Q: The target is antibiotic biosynthesis monooxygenase from Campylobacterales.

Its sequence: MEITKKVVFIAKDDCVQELKDLLITMVAASRAEAGCSLYNIYQLTEKPTEFTVLETWENADFLKAHGQSDHYNHYKANFEQYTADKYKDDMTILA

The starting nanobody, numbered sequentially along the chain: DVQLVESGGGLVQPGGSLRLSCAASESIAGIELLAWYRQGPGEQRELVAVITRSDVKYYADSVKGRFTISRDNAKNMVYLLMSNLRPEDTAVYYCNRDGEPPWGQGTQVTVSS

The two are predicted to dock like this:
Amino acid sequence: MEITKKVVFIAKDDCVQELKDLLITMVAASRAEAGCSLYNIYQLTEKPTEFTVLETWENADFLKAHGQSDHYNHYKANFEQYTADKYKDDMTILA
Amino acid sequence: DVQLVESGGGLVQPGGSLRLSCAASESIAGIELLAWYRQGPGEQRELVAVITRSDVKYYADSVKGRFTISRDNAKNMVYLLMSNLRPEDTAVYYCNRDGEPPWGQGTQVTVSS
């Protein structure tokens, strides 16, 4: 069963560019993974400290493999220094 | 639509060096993500290197320390400098802006004695 997630990041005021760069490097690597059918990052136009990642994985095994990847480990080791807050939601694609 | 054309591939011996070039059809200065990928015989396309608009770089572990991605916004070029090449680096190399179609024809790199 496909898994769709929204992950919202709120950057620390002084770290907007650093968080942006970190998240952007995830896009190229994640899209190359088997089972990744969507991986997009958005920055809110009127709240530039806020980023949204939308990602869809073909099944839970591919999502698990993503969480074990080198690029995920790199992101995981670095994002907290730039991030004031983070939320995630599971979603169902309707159309 | 930005078109990206790869060049600079060839046959090199193990331990050799090669610089790949990617010519863009229009300005790359505002592009947030530029990357090199490669696809070896019978393999899936894999990420090699990423460069962001602010010149932050990320490399696959298999090439870290040996490859350098760079860009020249004035010339609308992206480069991949490959050093200490190994037979396992043999692949078609692709330049792409975000890992999505369309893909160019790529440039073949062959590392063989």
């Amino acid at each position: 069963m496909e898994i769709t997630k929204k992950v919202v990041f709120i950057a620390k005021d002084d770290c907007v560019q650093e968080l942006k760069d970190l998240l952007i490097t995830m896009v190229a690597a994640s899209r190359a993974e088997a089972g990744c059918s969507l991986y997009n990052i958005y920055q809110l136009t009127e709240k530039p400290t806020e980023f949204t990642v939308l990602e869809t994985w073909e099944n839970a095994d591919f999502l698990k493999a993503h969480g074990q990847s080198d690029h995920y480990n790199h992101y995981k080791a670095n994002f907290e220094q730039y991030t004031a807050d983070k939320y995630k939601d599971d979603m169902t694609i309707l159309a | 639509d930005v078109q990206l054309v790869e060049s600079g591939g060839g046959l090199v011996q193990p331990g050799g060096s090669l610089r790949l070039s990617c010519a863009a059809s229009e300005s790359i200065a505002g592009i947030e993500l530029l990357a090199w990928y490669r696809q070896g015989p019978g393999e899936q396309r894999e990420l090699v290197a990423v460069i962001t608009r602010s010149d932050v770089k990320y490399y696959a572990d298999s090439v870290k320390g040996r490859f350098t991605i760079s860009r020249d916004n004035a010339k609308n070029m992206v480069y991949l400098l490959m050093s200490n090449l190994r037979p396992e680096d043999t692949a078609v190399y692709y330049c792409n802006r975000d890992g999505e179609p369309p893909w160019g024809q790529g440039t073949q790199v062959t590392v063989s004695s």

A: Every structure and binding outcome here is a computed prediction, not a measurement.

Q: Does S54K, in the binder's CDR2, weaken the interaction with the target?

A: Yes, it is predicted to weaken it greatly. Ser54 hydrogen-bonds to the target's Asp21. Lysine might seem a good partner for that acid, but the mutant has no reliable modelled placement, so contacts cannot explain the loss. The starting design remains the template, the best design so far.

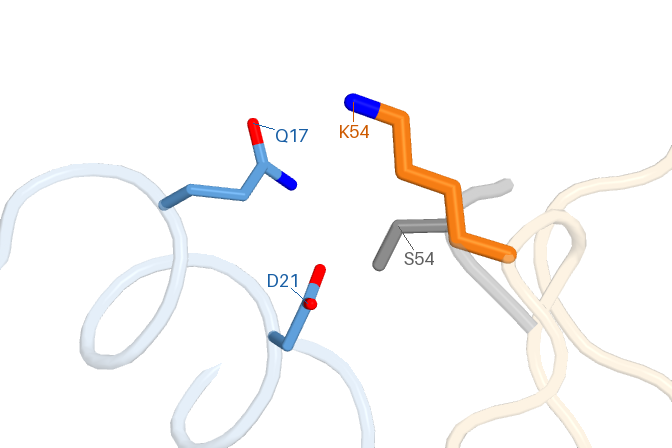
S54K is shown near the target's Gln17 and Asp21, with the old side chain gray, the new one orange and target residues blue. The close-ups each come from a single predicted structure, whose polar contacts are dashed; the text follows the consensus of the predictions, so the two can differ.

Q: What does D98N, in CDR3, do to target engagement?

A: It is predicted to strengthen it. Asp98 forms a backbone hydrogen bond and a salt bridge with the target's Arg31, and Asn98 keeps only the hydrogen bond. Perhaps stripping water from the charge costs more than the salt bridge repays. This mutant becomes the template.

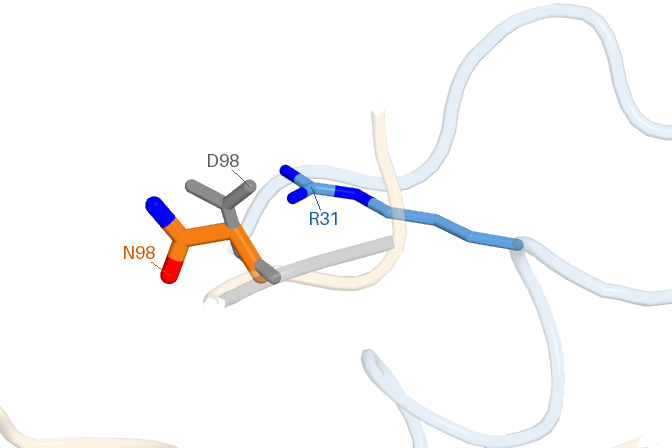
D98N is shown beside the target's Arg31.

Q: Is the E100Q mutant, also in CDR3, a stronger binder than the template?

A: No, it is modelled as equivalent. Gln100 still rests against the target's Arg31, with a hydrogen bond replacing the salt bridge of Glu100. The charge therefore seems dispensable, but the change is not kept.

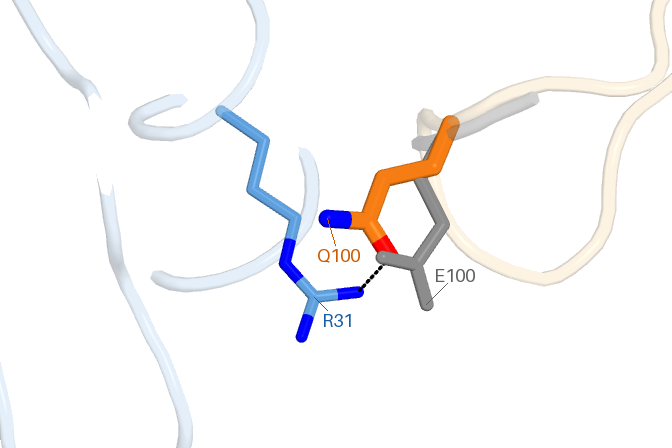
E100Q is shown with the target's Arg31.

Q: Does L33I, in CDR1, weaken the interaction?

A: Yes, the computed interaction is weaker. Leu33 lies on a hydrophobic helical patch formed by the target's Ile24, Val27 and Ala28. Isoleucine is similarly nonpolar but misses Ala28, though that alone need not explain the result. Leu33 stays.

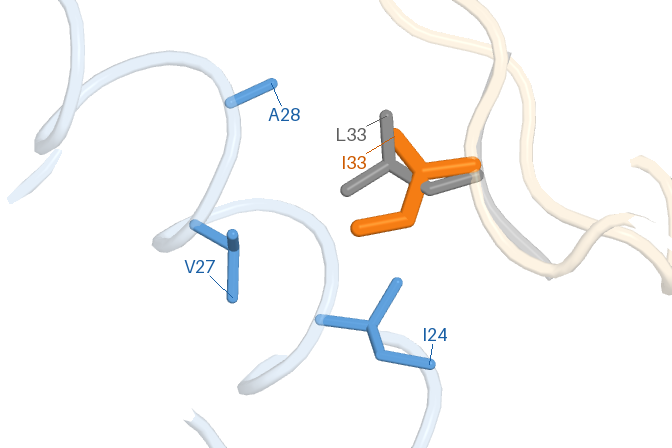
L33I is shown against the target's Ile24, Val27 and Ala28.

Q: Predict the consequence of N98G together with E100L, both in CDR3.

A: Probably stronger engagement. Gly98 keeps the backbone hydrogen bond to the target's Arg31, while Leu100 gives up the salt bridge but still lies against that arginine, whose long side chain offers some nonpolar surface. The binder's Val50 also gains contact with the target's Ala28. Neither change can be credited alone, and both enter the template.

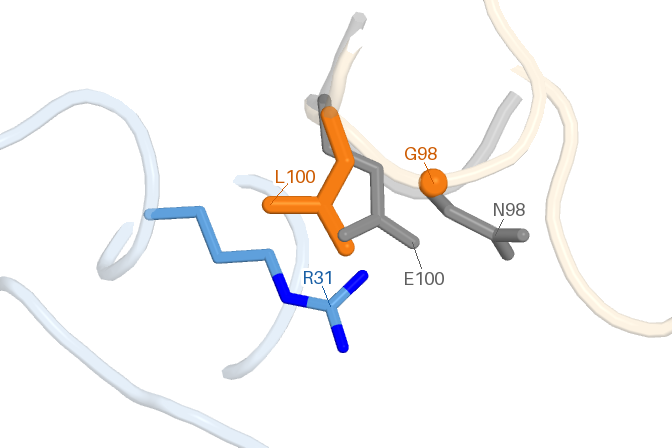
N98G and E100L are shown around the target's Arg31.

Q: Is the G99A mutant, changed between those two positions, a stronger binder than the template?

A: Yes, it is predicted to be stronger. Gly99 only grazes the target's Arg31, whereas Ala99 settles against it. The added methyl group plausibly improves the fit and may also stiffen the loop. Ala99 is carried forward.

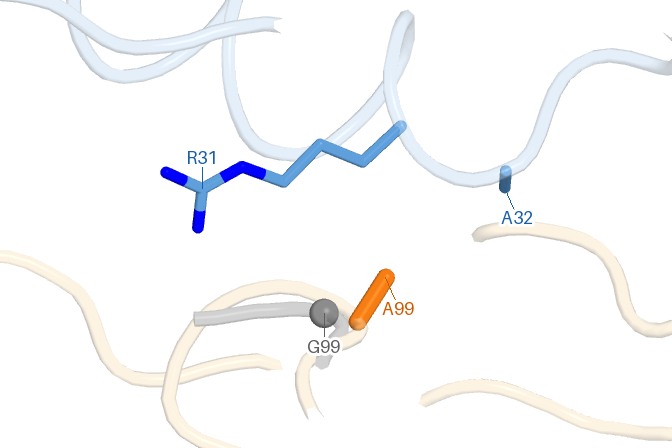
G99A is shown with the target's Arg31 and Ala32.

Q: Does Y58S, in CDR2, weaken the interaction?

A: Yes, the modelled interaction is far weaker. Tyr58 lies against the target's Thr25, His71 and His74. With serine, the binder sits differently and position 58 touches the target's Ala28 instead. A small side chain presumably cannot span the surface that the ring covers, so the template keeps Tyr58.

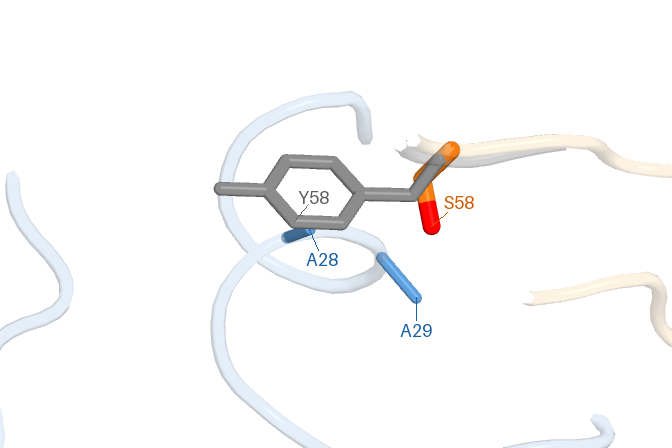
Y58S is shown near the target's Ala28 and Ala29, with the old binder laid onto the new pose.

Q: What should L33H in CDR1, combined with G98N in CDR3, do to engagement?

A: Expect much weaker engagement. His33 touches the target's Ile24 but loses Val27 and Ala28, while Asn98 retains the backbone hydrogen bond to the target's Arg31. A polar ring may suit the hydrophobic patch poorly, but the effects of the two changes cannot be separated. Neither is kept.

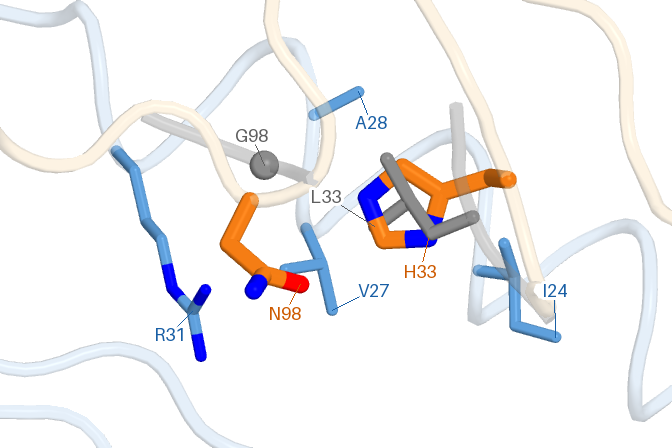
L33H and G98N are shown with the target's Ile24, Val27, Ala28 and Arg31.

Q: Does the Y58R mutant bind more strongly than the template?

A: No, its predicted binding is far weaker. A flexible, charged chain replaces the ring that lies on the target's Thr25, His71 and His74. No trustworthy arrangement of the complex emerges, so there are no new contacts to interpret. The template stands.

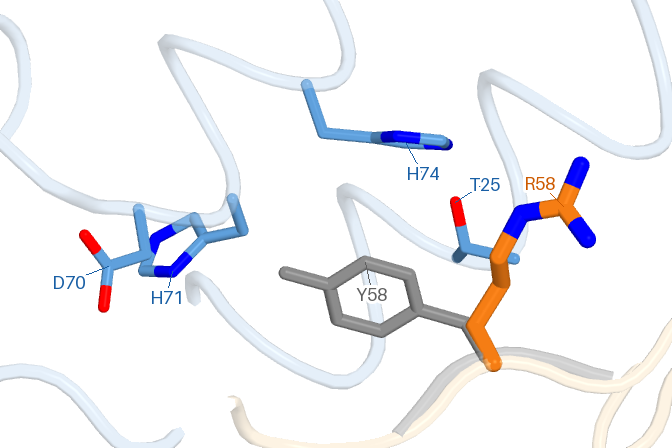
Y58R is shown by the target's Thr25, Asp70, His71 and His74, with the mutant laid onto the template's pose.

Q: Does G98D, which restores the starting residue, weaken the interaction?

A: Yes, it is computed to weaken it. Glycine and aspartate both make the backbone hydrogen bond to the target's Arg31, and this time Asp98 forms no salt bridge. Together with D98N, that suggests a negative charge is unwelcome here despite the nearby arginine. Gly98 stays.

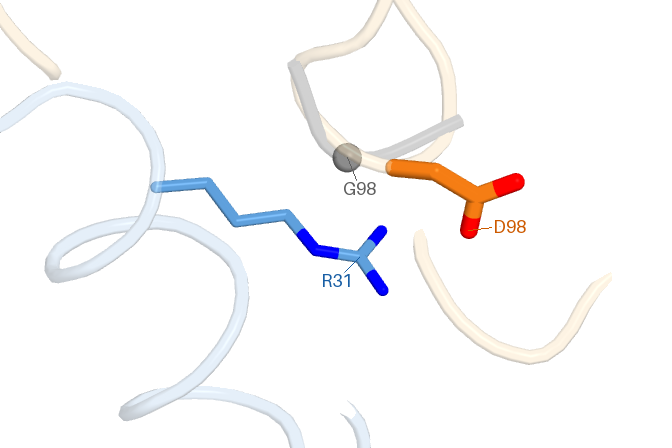
G98D is shown next to the target's Arg31.

Q: Predict the consequence of pairing Y58F in CDR2 with L100F in CDR3.

A: Probably far weaker engagement. Phe58 keeps tyrosine's contacts with the target's Thr25, His71 and His74, but Phe100 hardly reaches the target's Arg31, where leucine sits closely. The cause could be that looser fit, the missing tyrosine hydroxyl or both. The template takes neither change.

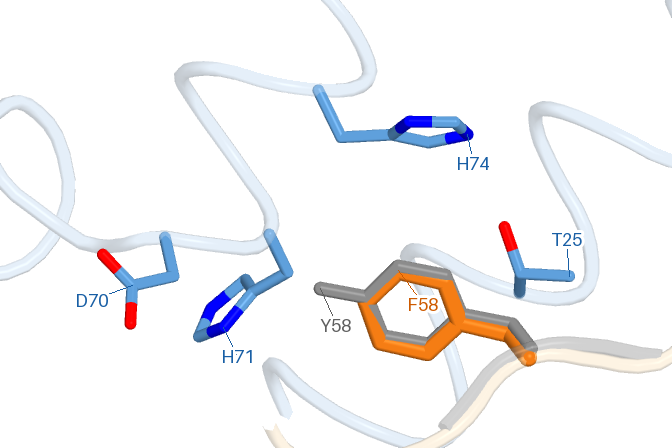
Y58F is shown among the target's Thr25, Asp70, His71 and His74.

Q: Is the T52N mutant, in CDR2, a stronger binder than the template?

A: No, it is modelled as much weaker. Thr52 hydrogen-bonds to the target's Asp21 and nestles against both Asp21 and Ile24. The mutant adopts another pose, with Asn52 bonding to the target's Asp70. Threonine's hydroxyl and methyl seem well matched to a spot where an acid adjoins a hydrophobic residue, and it is retained.

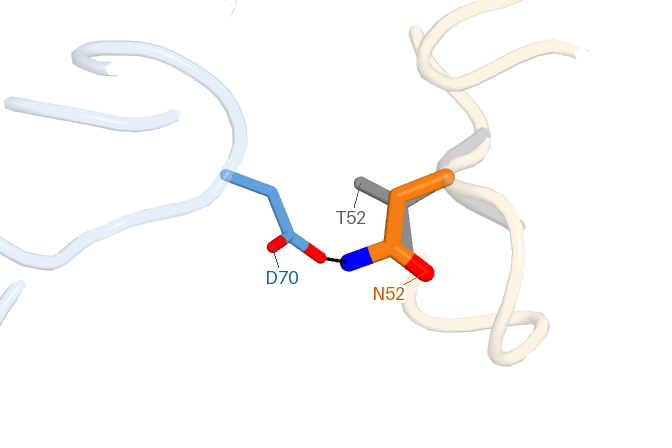
T52N is shown with the target's Asp70, with the old binder overlaid on the new pose.

Q: Does Y58N weaken the interaction?

A: Yes, the predicted loss is large. The binder shifts, and Asn58 meets the target's Ala28 and Ala29 instead of Thr25, His71 and His74. As with serine, a small polar group apparently cannot stand in for the aromatic ring. Tyr58 remains.

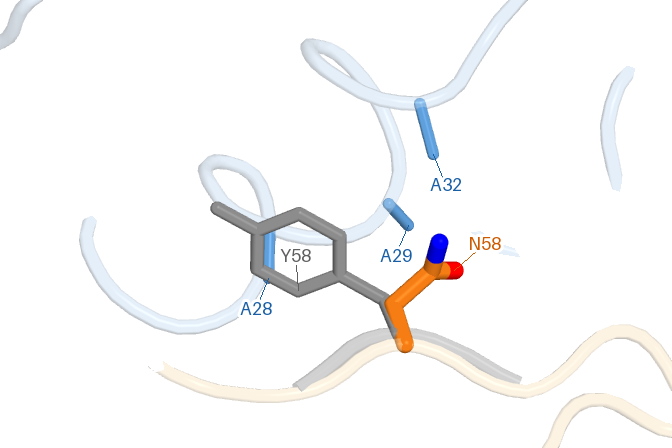
Y58N is shown near the target's Ala28, Ala29 and Ala32, with the old binder laid onto the new pose.

Q: How is L33Y likely to affect engagement?

A: It is expected to weaken it. Tyr33 reaches the target's Ile24, Val27 and Ala28 just as leucine does, so the contacts do not explain the difference. The bulkier, more polar ring may fit less comfortably. The template keeps Leu33.

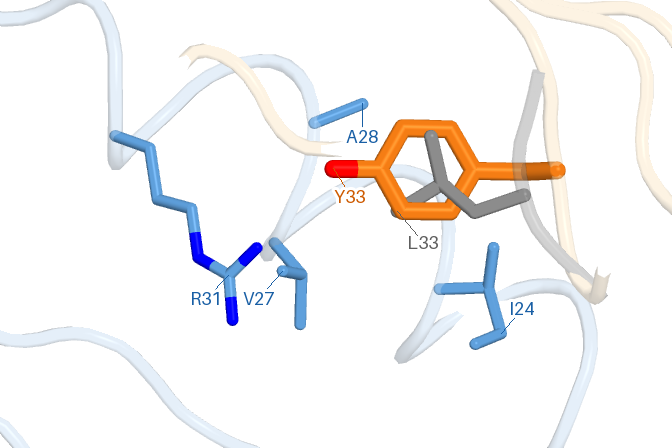
L33Y is shown with the target's Ile24, Val27, Ala28 and Arg31.

Q: Does V56R, in CDR2, make a stronger binder than the template?

A: No, computed binding is far weaker. Val56 sits against the target's Asp21. Arginine does not pair with that acid: the binder is repositioned, and Arg56 finds no lasting contact with the target. The site may lack room for a long charged side chain, and Val56 stays.

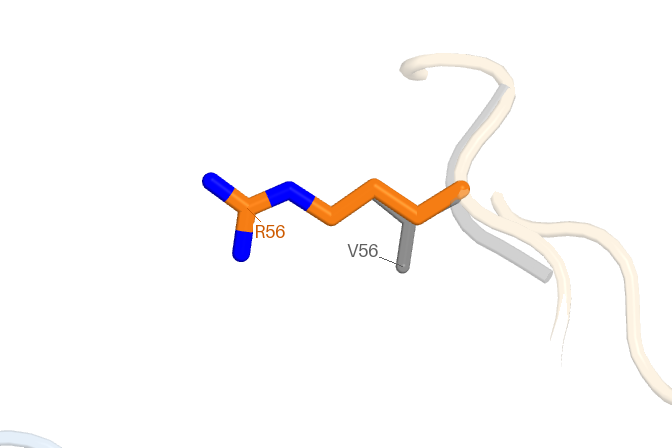
V56R is shown with the old binder laid onto the new pose and no target residue close enough to draw.

Q: Does L33V weaken the interaction?

A: No, the predicted interaction is essentially unaffected. Val33 keeps the target's Ile24 but loses Val27 and Ala28. Isoleucine keeps more of that patch yet fares worse, so coverage alone does not explain this position. With no gain, the template retains Leu33.

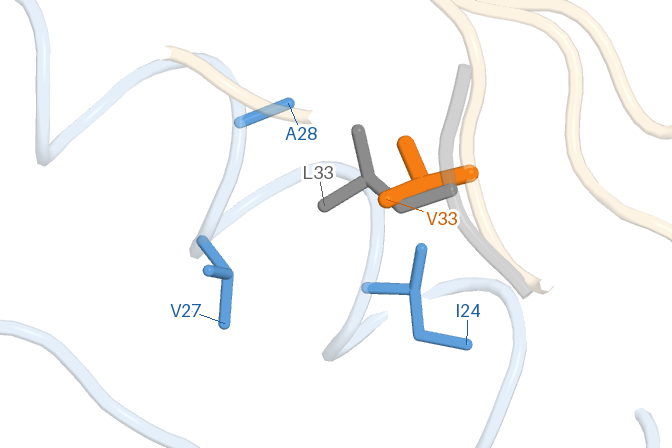
L33V is shown against the target's Ile24, Val27 and Ala28.

Q: Which design is best overall?

A: The template carrying D98G, G99A and E100L. It is predicted to bind far better than the starting nanobody, and its interface is modelled with confidence.

Its sequence: DVQLVESGGGLVQPGGSLRLSCAASESIAGIELLAWYRQGPGEQRELVAVITRSDVKYYADSVKGRFTISRDNAKNMVYLLMSNLRPEDTAVYYCNRGALPPWGQGTQVTVSS

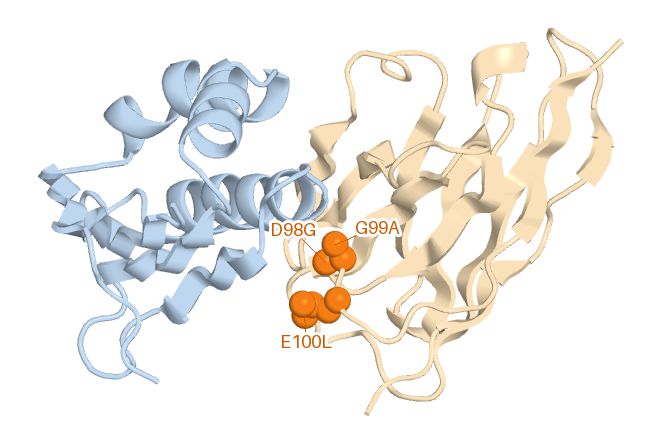
The whole final complex is shown with the target pale blue, the binder pale orange and side chains that differ from the start as orange spheres.

Q: What does this target want from a binder?

A: The predictions favor an uncharged CDR3 stretch around the target's Arg31: Gly98 for a backbone hydrogen bond, with Ala99 and Leu100 for nonpolar contact. In CDR2, they favor compact residues around the target's Asp21, with Thr52 and Ser54 supplying hydrogen bonds and Val56 alongside, plus Tyr58 across the target's Thr25, His71 and His74. At binder position 33, leucine or valine suits the hydrophobic patch better than isoleucine or tyrosine.

The binder's Tyr37, Leu47 and Val50 also meet the target helix around Ala28, and its Glu32 forms a salt bridge with the target's Lys20, though no mutant tests these positions.

The predictions argue against serine, asparagine or arginine at binder position 58, and against asparagine at 52. They also discourage choosing a residue just because an opposite charge lies nearby: Lys54, Arg56 and Asp98 all look complementary, yet each lowers predicted binding.